Biochemist: The target is a GST N-terminal domain-containing protein, or possibly one domain of it.

Its sequence: MFVKALRVGLGQLIIFIDFITRPRKQQRPVAAQTQVEQAAKGLTLYQFHACPFCVKTRRTLRRLNVPVALRDAKNNEQDRQTLLEQGGKIKVPCLRIEENGQTTWMYESKVIIEYLDKRFAAA

The starting minibinder, 75 residues long: SREERIRILIEIVADRIRRYLLGDDDDGGEVYRRLVRRLRRRFERDYNGDDEDDMAVALMFAAQEAAEEIAEELQ

A model of the two together, with the target as the first chain:
């Protein structure tokens, strides 16, 4: 009981640490930001709100100013089932990439962050 | 400085965990000092760079571990 109550409170602690260490947003000319926002429509991040690796991925999205849709694979049963059935496993973070009629399910925060940096850092 | 920023963050996190564990109780700073020591040890084990995101994640894991260890010791 006490350990489980502590684990619930640890989620709040993780969000607090994220808040006091927040990175600055990247700024772009309006035309470039519009192109980024269009590209982001094909991207969806499946994540847990208080998972540190998911937080790291969301921090990357904030720093790059890329508005990717978020799905809550912890508390939303439909999103979790979609992740399992279409992605192959319930593991977060996972980035769903829909481009050119193709869908890719990219796991592992390091891989996802490298992809996001490569695609959007210079945009 | 970067080292000063890390020290301040550890102290802020240690105080936040202490308040969660003790509420209004006053133990003369014992839990706080134990938390600072555990946080610094774990953070230095896991973090050795200049990436702000890696620093934040290392602090998150250190905070989880330190809080769990101290909470168990207080039982």

What is the site like?

Structural biologist: It combines a largely hydrophobic helical stretch, target A5 to T21, with a second, P52 to R63, that carries several positive charges. All structures and binding effects here are computed, not measured.

Biochemist: Take the binder mutation Q to M at position 75, a loop residue that grazes target F2. What happens?

Structural biologist: The mutant ties with the starting design in silico, so the start remains the running best. M75 rests against target F2 and binder A71 gains target L6, but these peripheral contacts apparently add little.

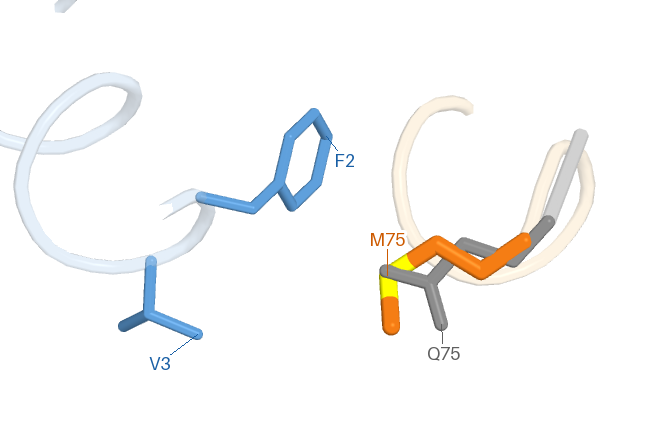
Q to M at position 75 near target F2 and V3, with the old side chain gray, the new one orange and target residues blue. Dashes in these pictures mark polar contacts in a single prediction; the text follows the consensus of the predictions, so the two can differ.

Biochemist: And R to K at position 5, in helix 1, where arginine brushes target I20 and T21?

Structural biologist: No real change is expected, and arginine stays. Lysine makes no lasting target contact, suggesting those light touches are dispensable.

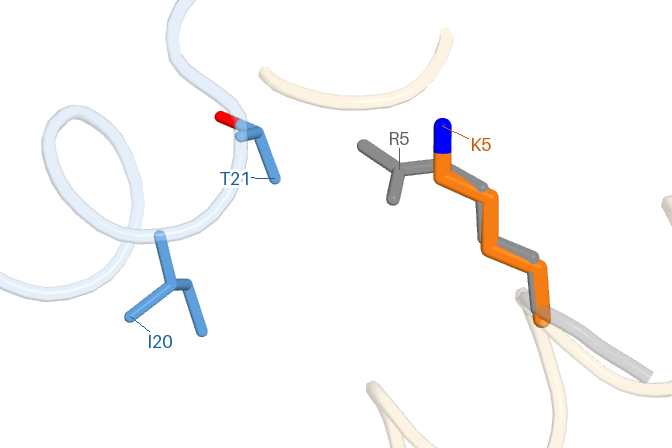
R to K at position 5, with target I20 and T21.

Biochemist: In helix 3, binder Q64 lies against target L10 and I14. What about Q to K at position 64?

Structural biologist: It comes out level in silico and is not kept. Lysine only skims target L10, so glutamine's packing probably contributes little.

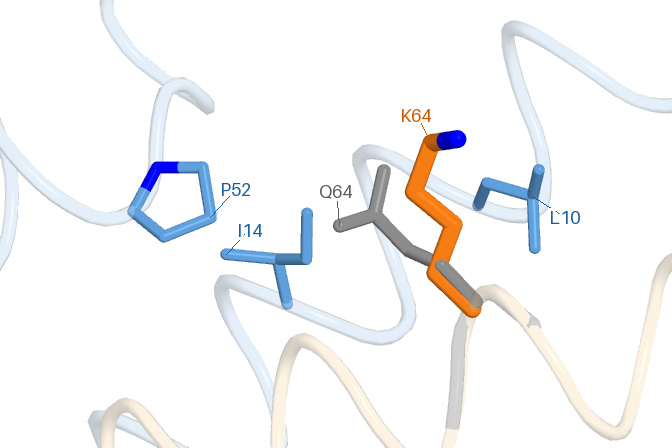
Q to K at position 64, with target L10, I14 and P52.

Biochemist: What of A to M at position 71, where helix 3 meets target F2?

Structural biologist: It is expected to be neutral, so alanine remains. Methionine contacts target L6 instead, while binder Y20 loses that residue, perhaps an even trade.

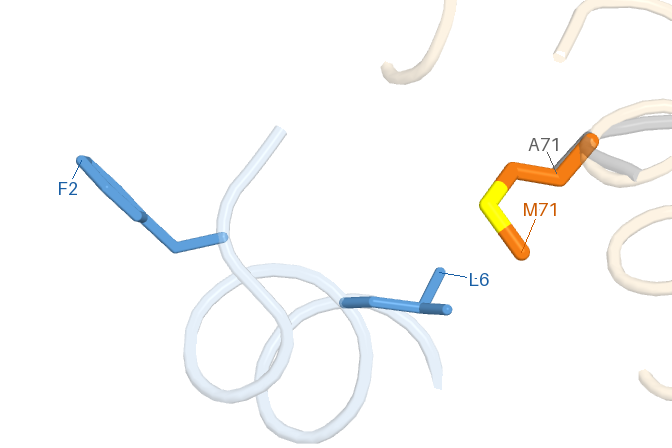
A to M at position 71, with target F2 and L6.

Biochemist: Binder L59, in helix 3, sits against target I17. How does L to A at position 59 fare?

Structural biologist: It underperforms the running best in silico. Alanine hardly reaches target I17, and binder M55 loses target T21. Leucine's bulk seems necessary to cover this hydrophobic patch.

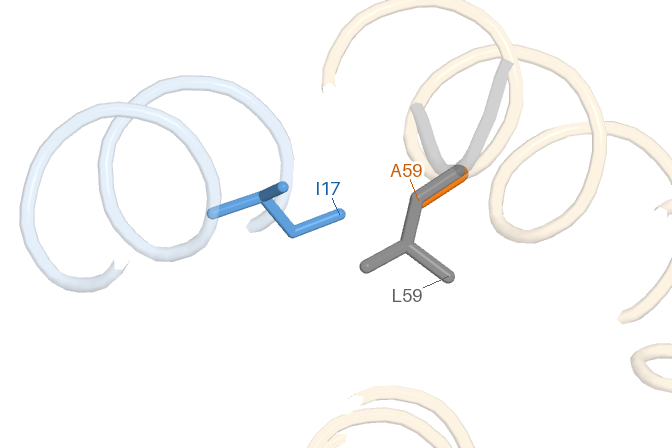
L to A at position 59, with target I17.

Biochemist: Nearby, binder A56 lightly touches target I17, T21 and R59. What about A to R at position 56?

Structural biologist: That is expected to hurt badly. No reliable pose emerges, so there are no contacts to read. A long, positive side chain may be both crowded and repelled beside target R59.

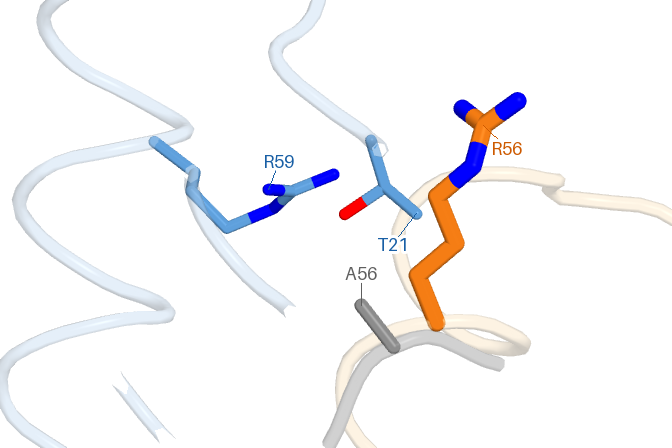
A to R at position 56, with target T21 and R59.

Biochemist: And A to F at position 63, where helix 3 rests on target L13?

Structural biologist: The mutant underperforms by a wide margin in silico and cannot be placed on the target with confidence. Alanine plausibly allows a close approach that a ring would block.

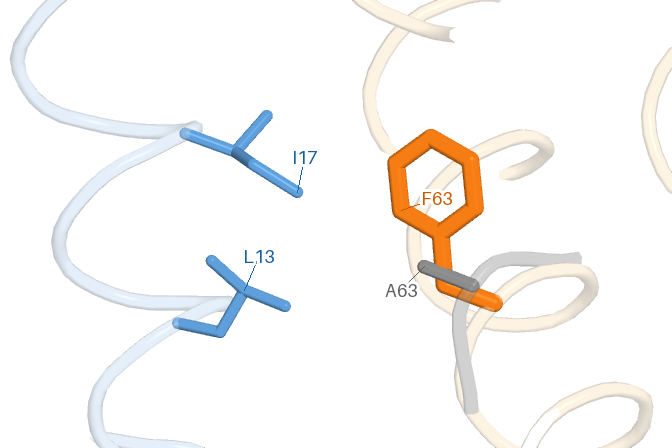
A to F at position 63, with target L13 and I17.

Biochemist: In helix 1, binder L9 leans on target I20 and T21. What does L to Q at position 9 do?

Structural biologist: It is expected to hurt greatly. Glutamine only grazes both residues, although binder A56 gains target T21. A polar amide is probably a poor substitute for leucine's hydrophobic packing.

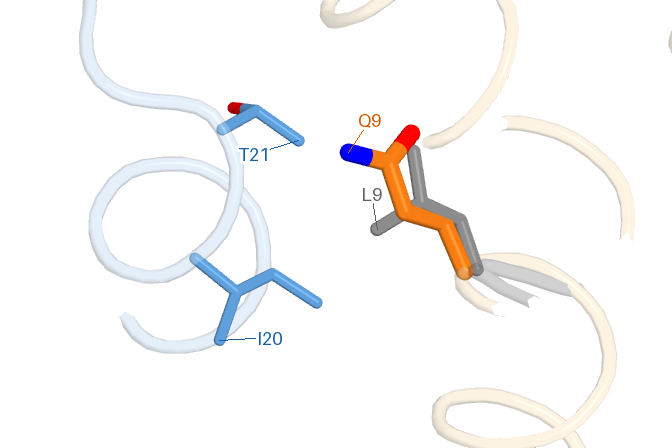
L to Q at position 9, with target I20 and T21.

Biochemist: Binder D53, in helix 3, contacts target K56 and forms salt bridges with target R59 and R63. What about D to E at position 53?

Structural biologist: It underperforms in silico. Glutamate touches and bridges only target R59, while target T21 passes from binder M55 to A56. The charge is unchanged, so the extra length likely misplaces the carboxylate.

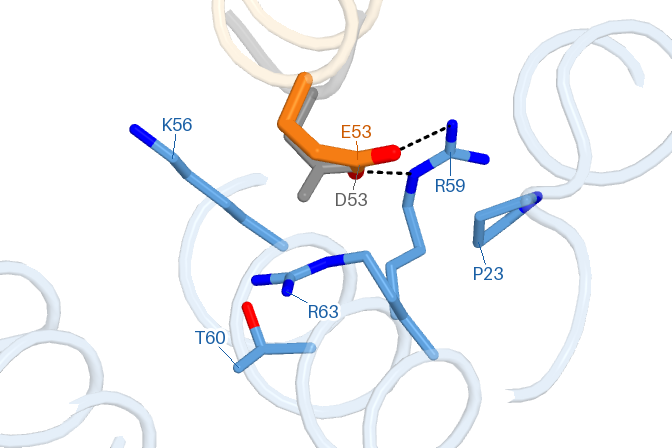
D to E at position 53, with target K56, R59 and R63.

Biochemist: Back to the glutamine against target L10 and I14: how about Q to M at position 64?

Structural biologist: This mutant outperforms the start in silico and becomes the running best. Methionine settles against target I14, and binder Y20 loses target L6. The contacts alone do not explain the gain, but a nonpolar chain may suit this greasy surface better than glutamine or lysine.

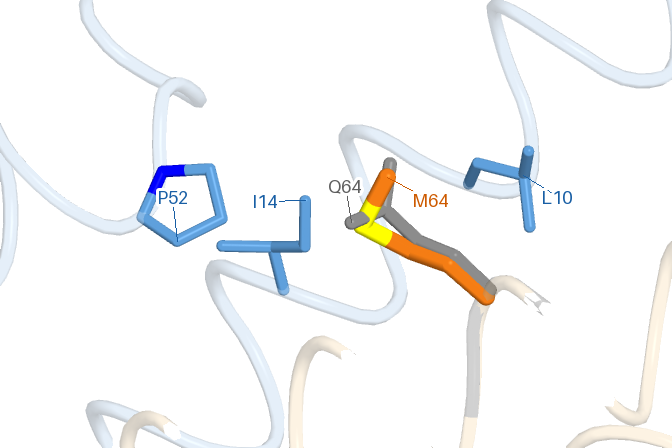
Q to M at position 64, with target L10, I14 and P52.

Biochemist: With M64 carried forward, what about F to A at position 61, where helix 3 presses on target P52 and F53?

Structural biologist: In silico, it underperforms severely. Alanine has no stable target contact and binder M60 loses target P52, though binder A56 gains target T21. The ring appears to anchor the binder on this second stretch.

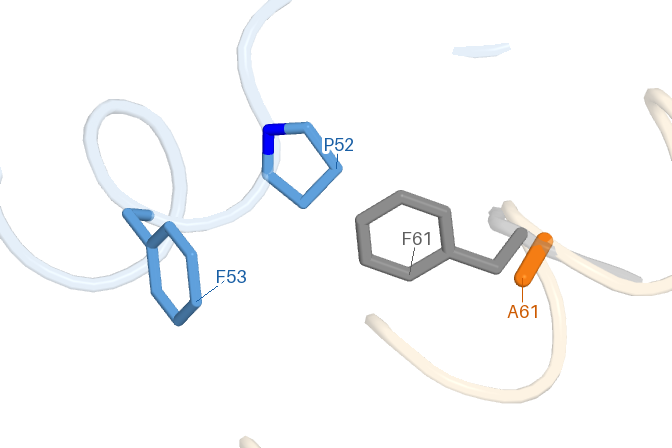
F to A at position 61, with target P52 and F53.

Biochemist: Binder D54, in helix 3, forms a salt bridge with target K56. And D to W at position 54?

Structural biologist: Expect it to hurt a great deal. Tryptophan lies against target K56 and binder A56 picks up target T21, but packing apparently cannot replace the charge pair.

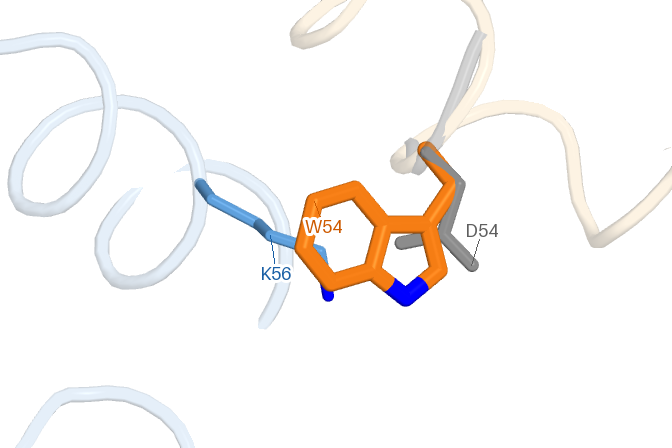
D to W at position 54, with target K56.

Biochemist: What about L to P at position 21, a helix 1 residue with no persistent target contact?

Structural biologist: The mutant underperforms in silico. Proline has no such contact either, but the pose shifts. Binder V13, A56 and M60 gain target L13, T21 and R59, respectively, while binder D53 loses target K56 and R63, and binder D54 loses its salt bridge. Proline may distort the helix, with effects across the interface.

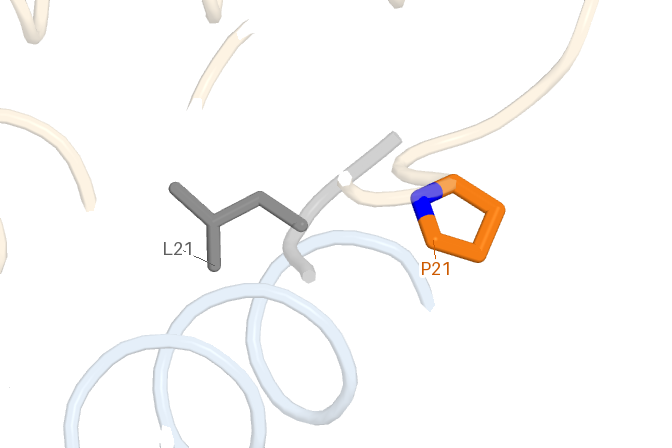
L to P at position 21, with the old binder laid onto the new pose.

Biochemist: And A to V at position 56, where alanine skims target I17, T21 and R59?

Structural biologist: It is expected to help, and V56 joins M64 in the running best. Valine nestles against target T21 and R59, though binder M55 loses target T21. A small, uncharged branch likely fills a space that cannot accommodate arginine.

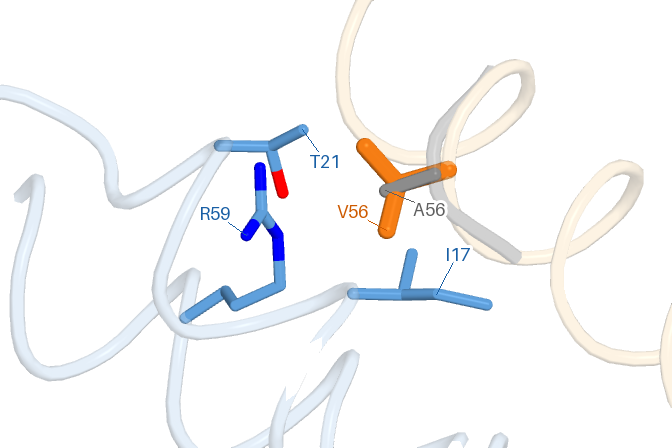
A to V at position 56, with target I17, T21 and R59.

Biochemist: On that background, what about A to E at position 63, the alanine against target L13?

Structural biologist: It underperforms heavily in silico. Glutamate touches target L10 and L13, binder Y20 gains a hydrogen bond to the target L6 backbone, and binder E68 bridges to target R7. However, binder L9 loses target I20, and binder I12 and R16 lose target F16. As with phenylalanine, size is the likely problem, here compounded by charge on a hydrophobic surface.

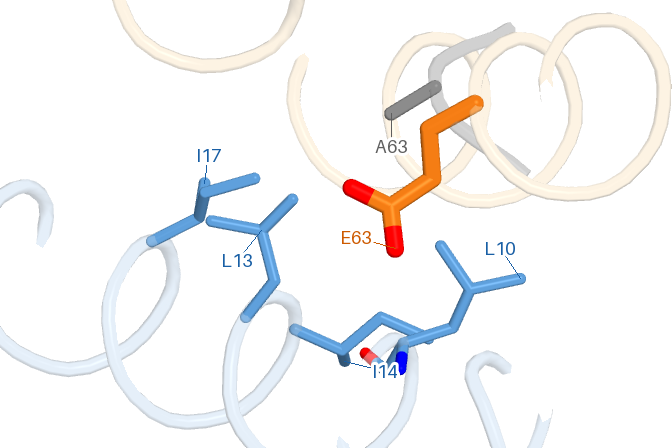
A to E at position 63, with target L10, L13, I14 and I17.

Biochemist: How about D to Y at position 53, the aspartate touching target K56 and bridging target R59 and R63?

Structural biologist: The mutation is expected to hurt sharply. Tyrosine rests on target K56 and R59, and binder A71 gains target L6, but both bridges vanish. Together with the glutamate result, this suggests that charge and short reach both matter.

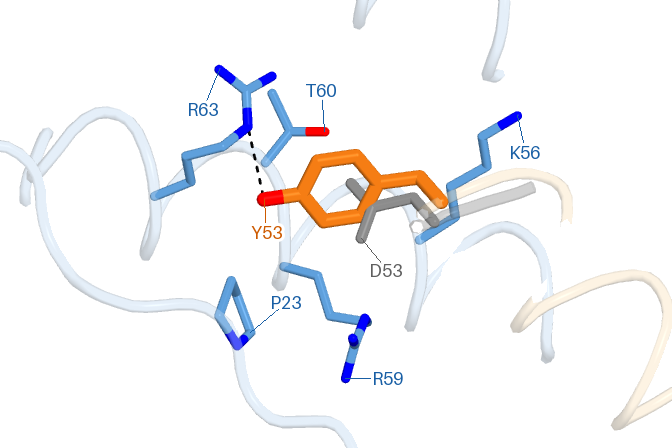
D to Y at position 53, with target K56, R59 and R63.

Biochemist: Binder V13, in helix 1, contacts target I17. What does V to L at position 13 do?

Structural biologist: It greatly underperforms the running best in silico. Leucine reaches target L13 and I17, binder I17 gains target L10, and binder M64 gains target P52. Yet binder L9 loses target I20 and T21, and binder I12 loses target F16. The added bulk may lever that part of helix 1 away.

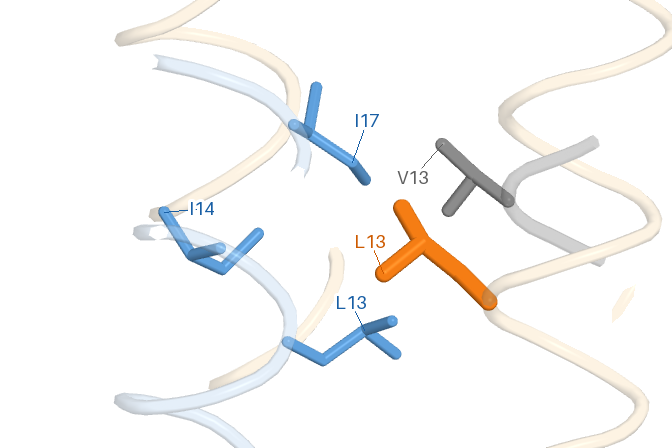
V to L at position 13, with target L13, I14 and I17.

Biochemist: And L to I at position 9, the leucine against target I20 and T21?

Structural biologist: That is expected to hurt. Isoleucine only brushes the pair, as glutamine does, so leucine's shape seems to matter as well as its hydrophobicity.

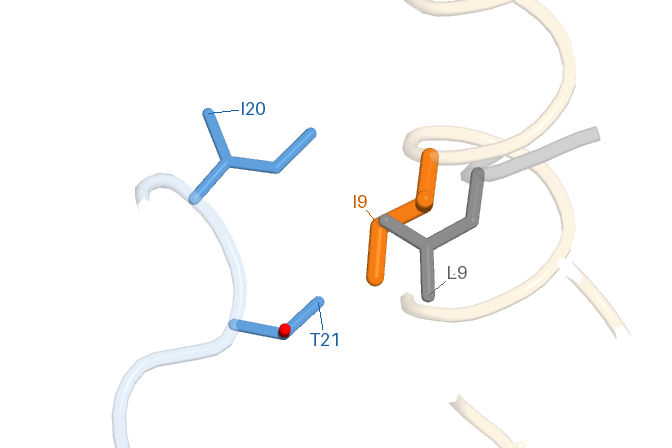
L to I at position 9, with target I20 and T21.

Biochemist: Which design comes out best overall?

Structural biologist: The one with Q to M at position 64 and A to V at position 56. It far outperforms the start in silico, and its interface is predicted with confidence.

Its sequence: SREERIRILIEIVADRIRRYLLGDDDDGGEVYRRLVRRLRRRFERDYNGDDEDDMVVALMFAAMEAAEEIAEELQ

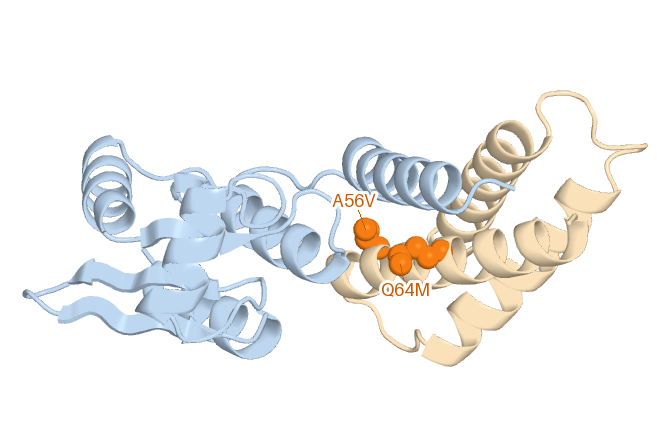
The final complex, with the target pale blue, the binder pale orange and the changed side chains, V56 and M64, as orange spheres.

Biochemist: So what does this target want from a binder?

Structural biologist: The predictions favor closely fitted hydrophobic side chains beside an acidic patch. On binder helix 1, that means leucine at 9 against target I20 and T21, and valine at 13 against target I17. On helix 3, they favor valine at 56 against target T21 and R59, leucine at 59 against target I17, phenylalanine at 61 against target P52 and F53, a small alanine at 63, and methionine at 64 against target L10 and I14. Binder M60 spans both target stretches, though no mutant tests it. Aspartates at 53 and 54 pair with the target's R59, R63 and K56.

The predictions disfavor extra bulk at binder positions 13 and 63, arginine at 56, trimming 59 or 61 to alanine, polarity or altered branching at 9, proline at 21, and replacing either aspartate. Extra contacts from the binder's C-terminal end bring no expected benefit.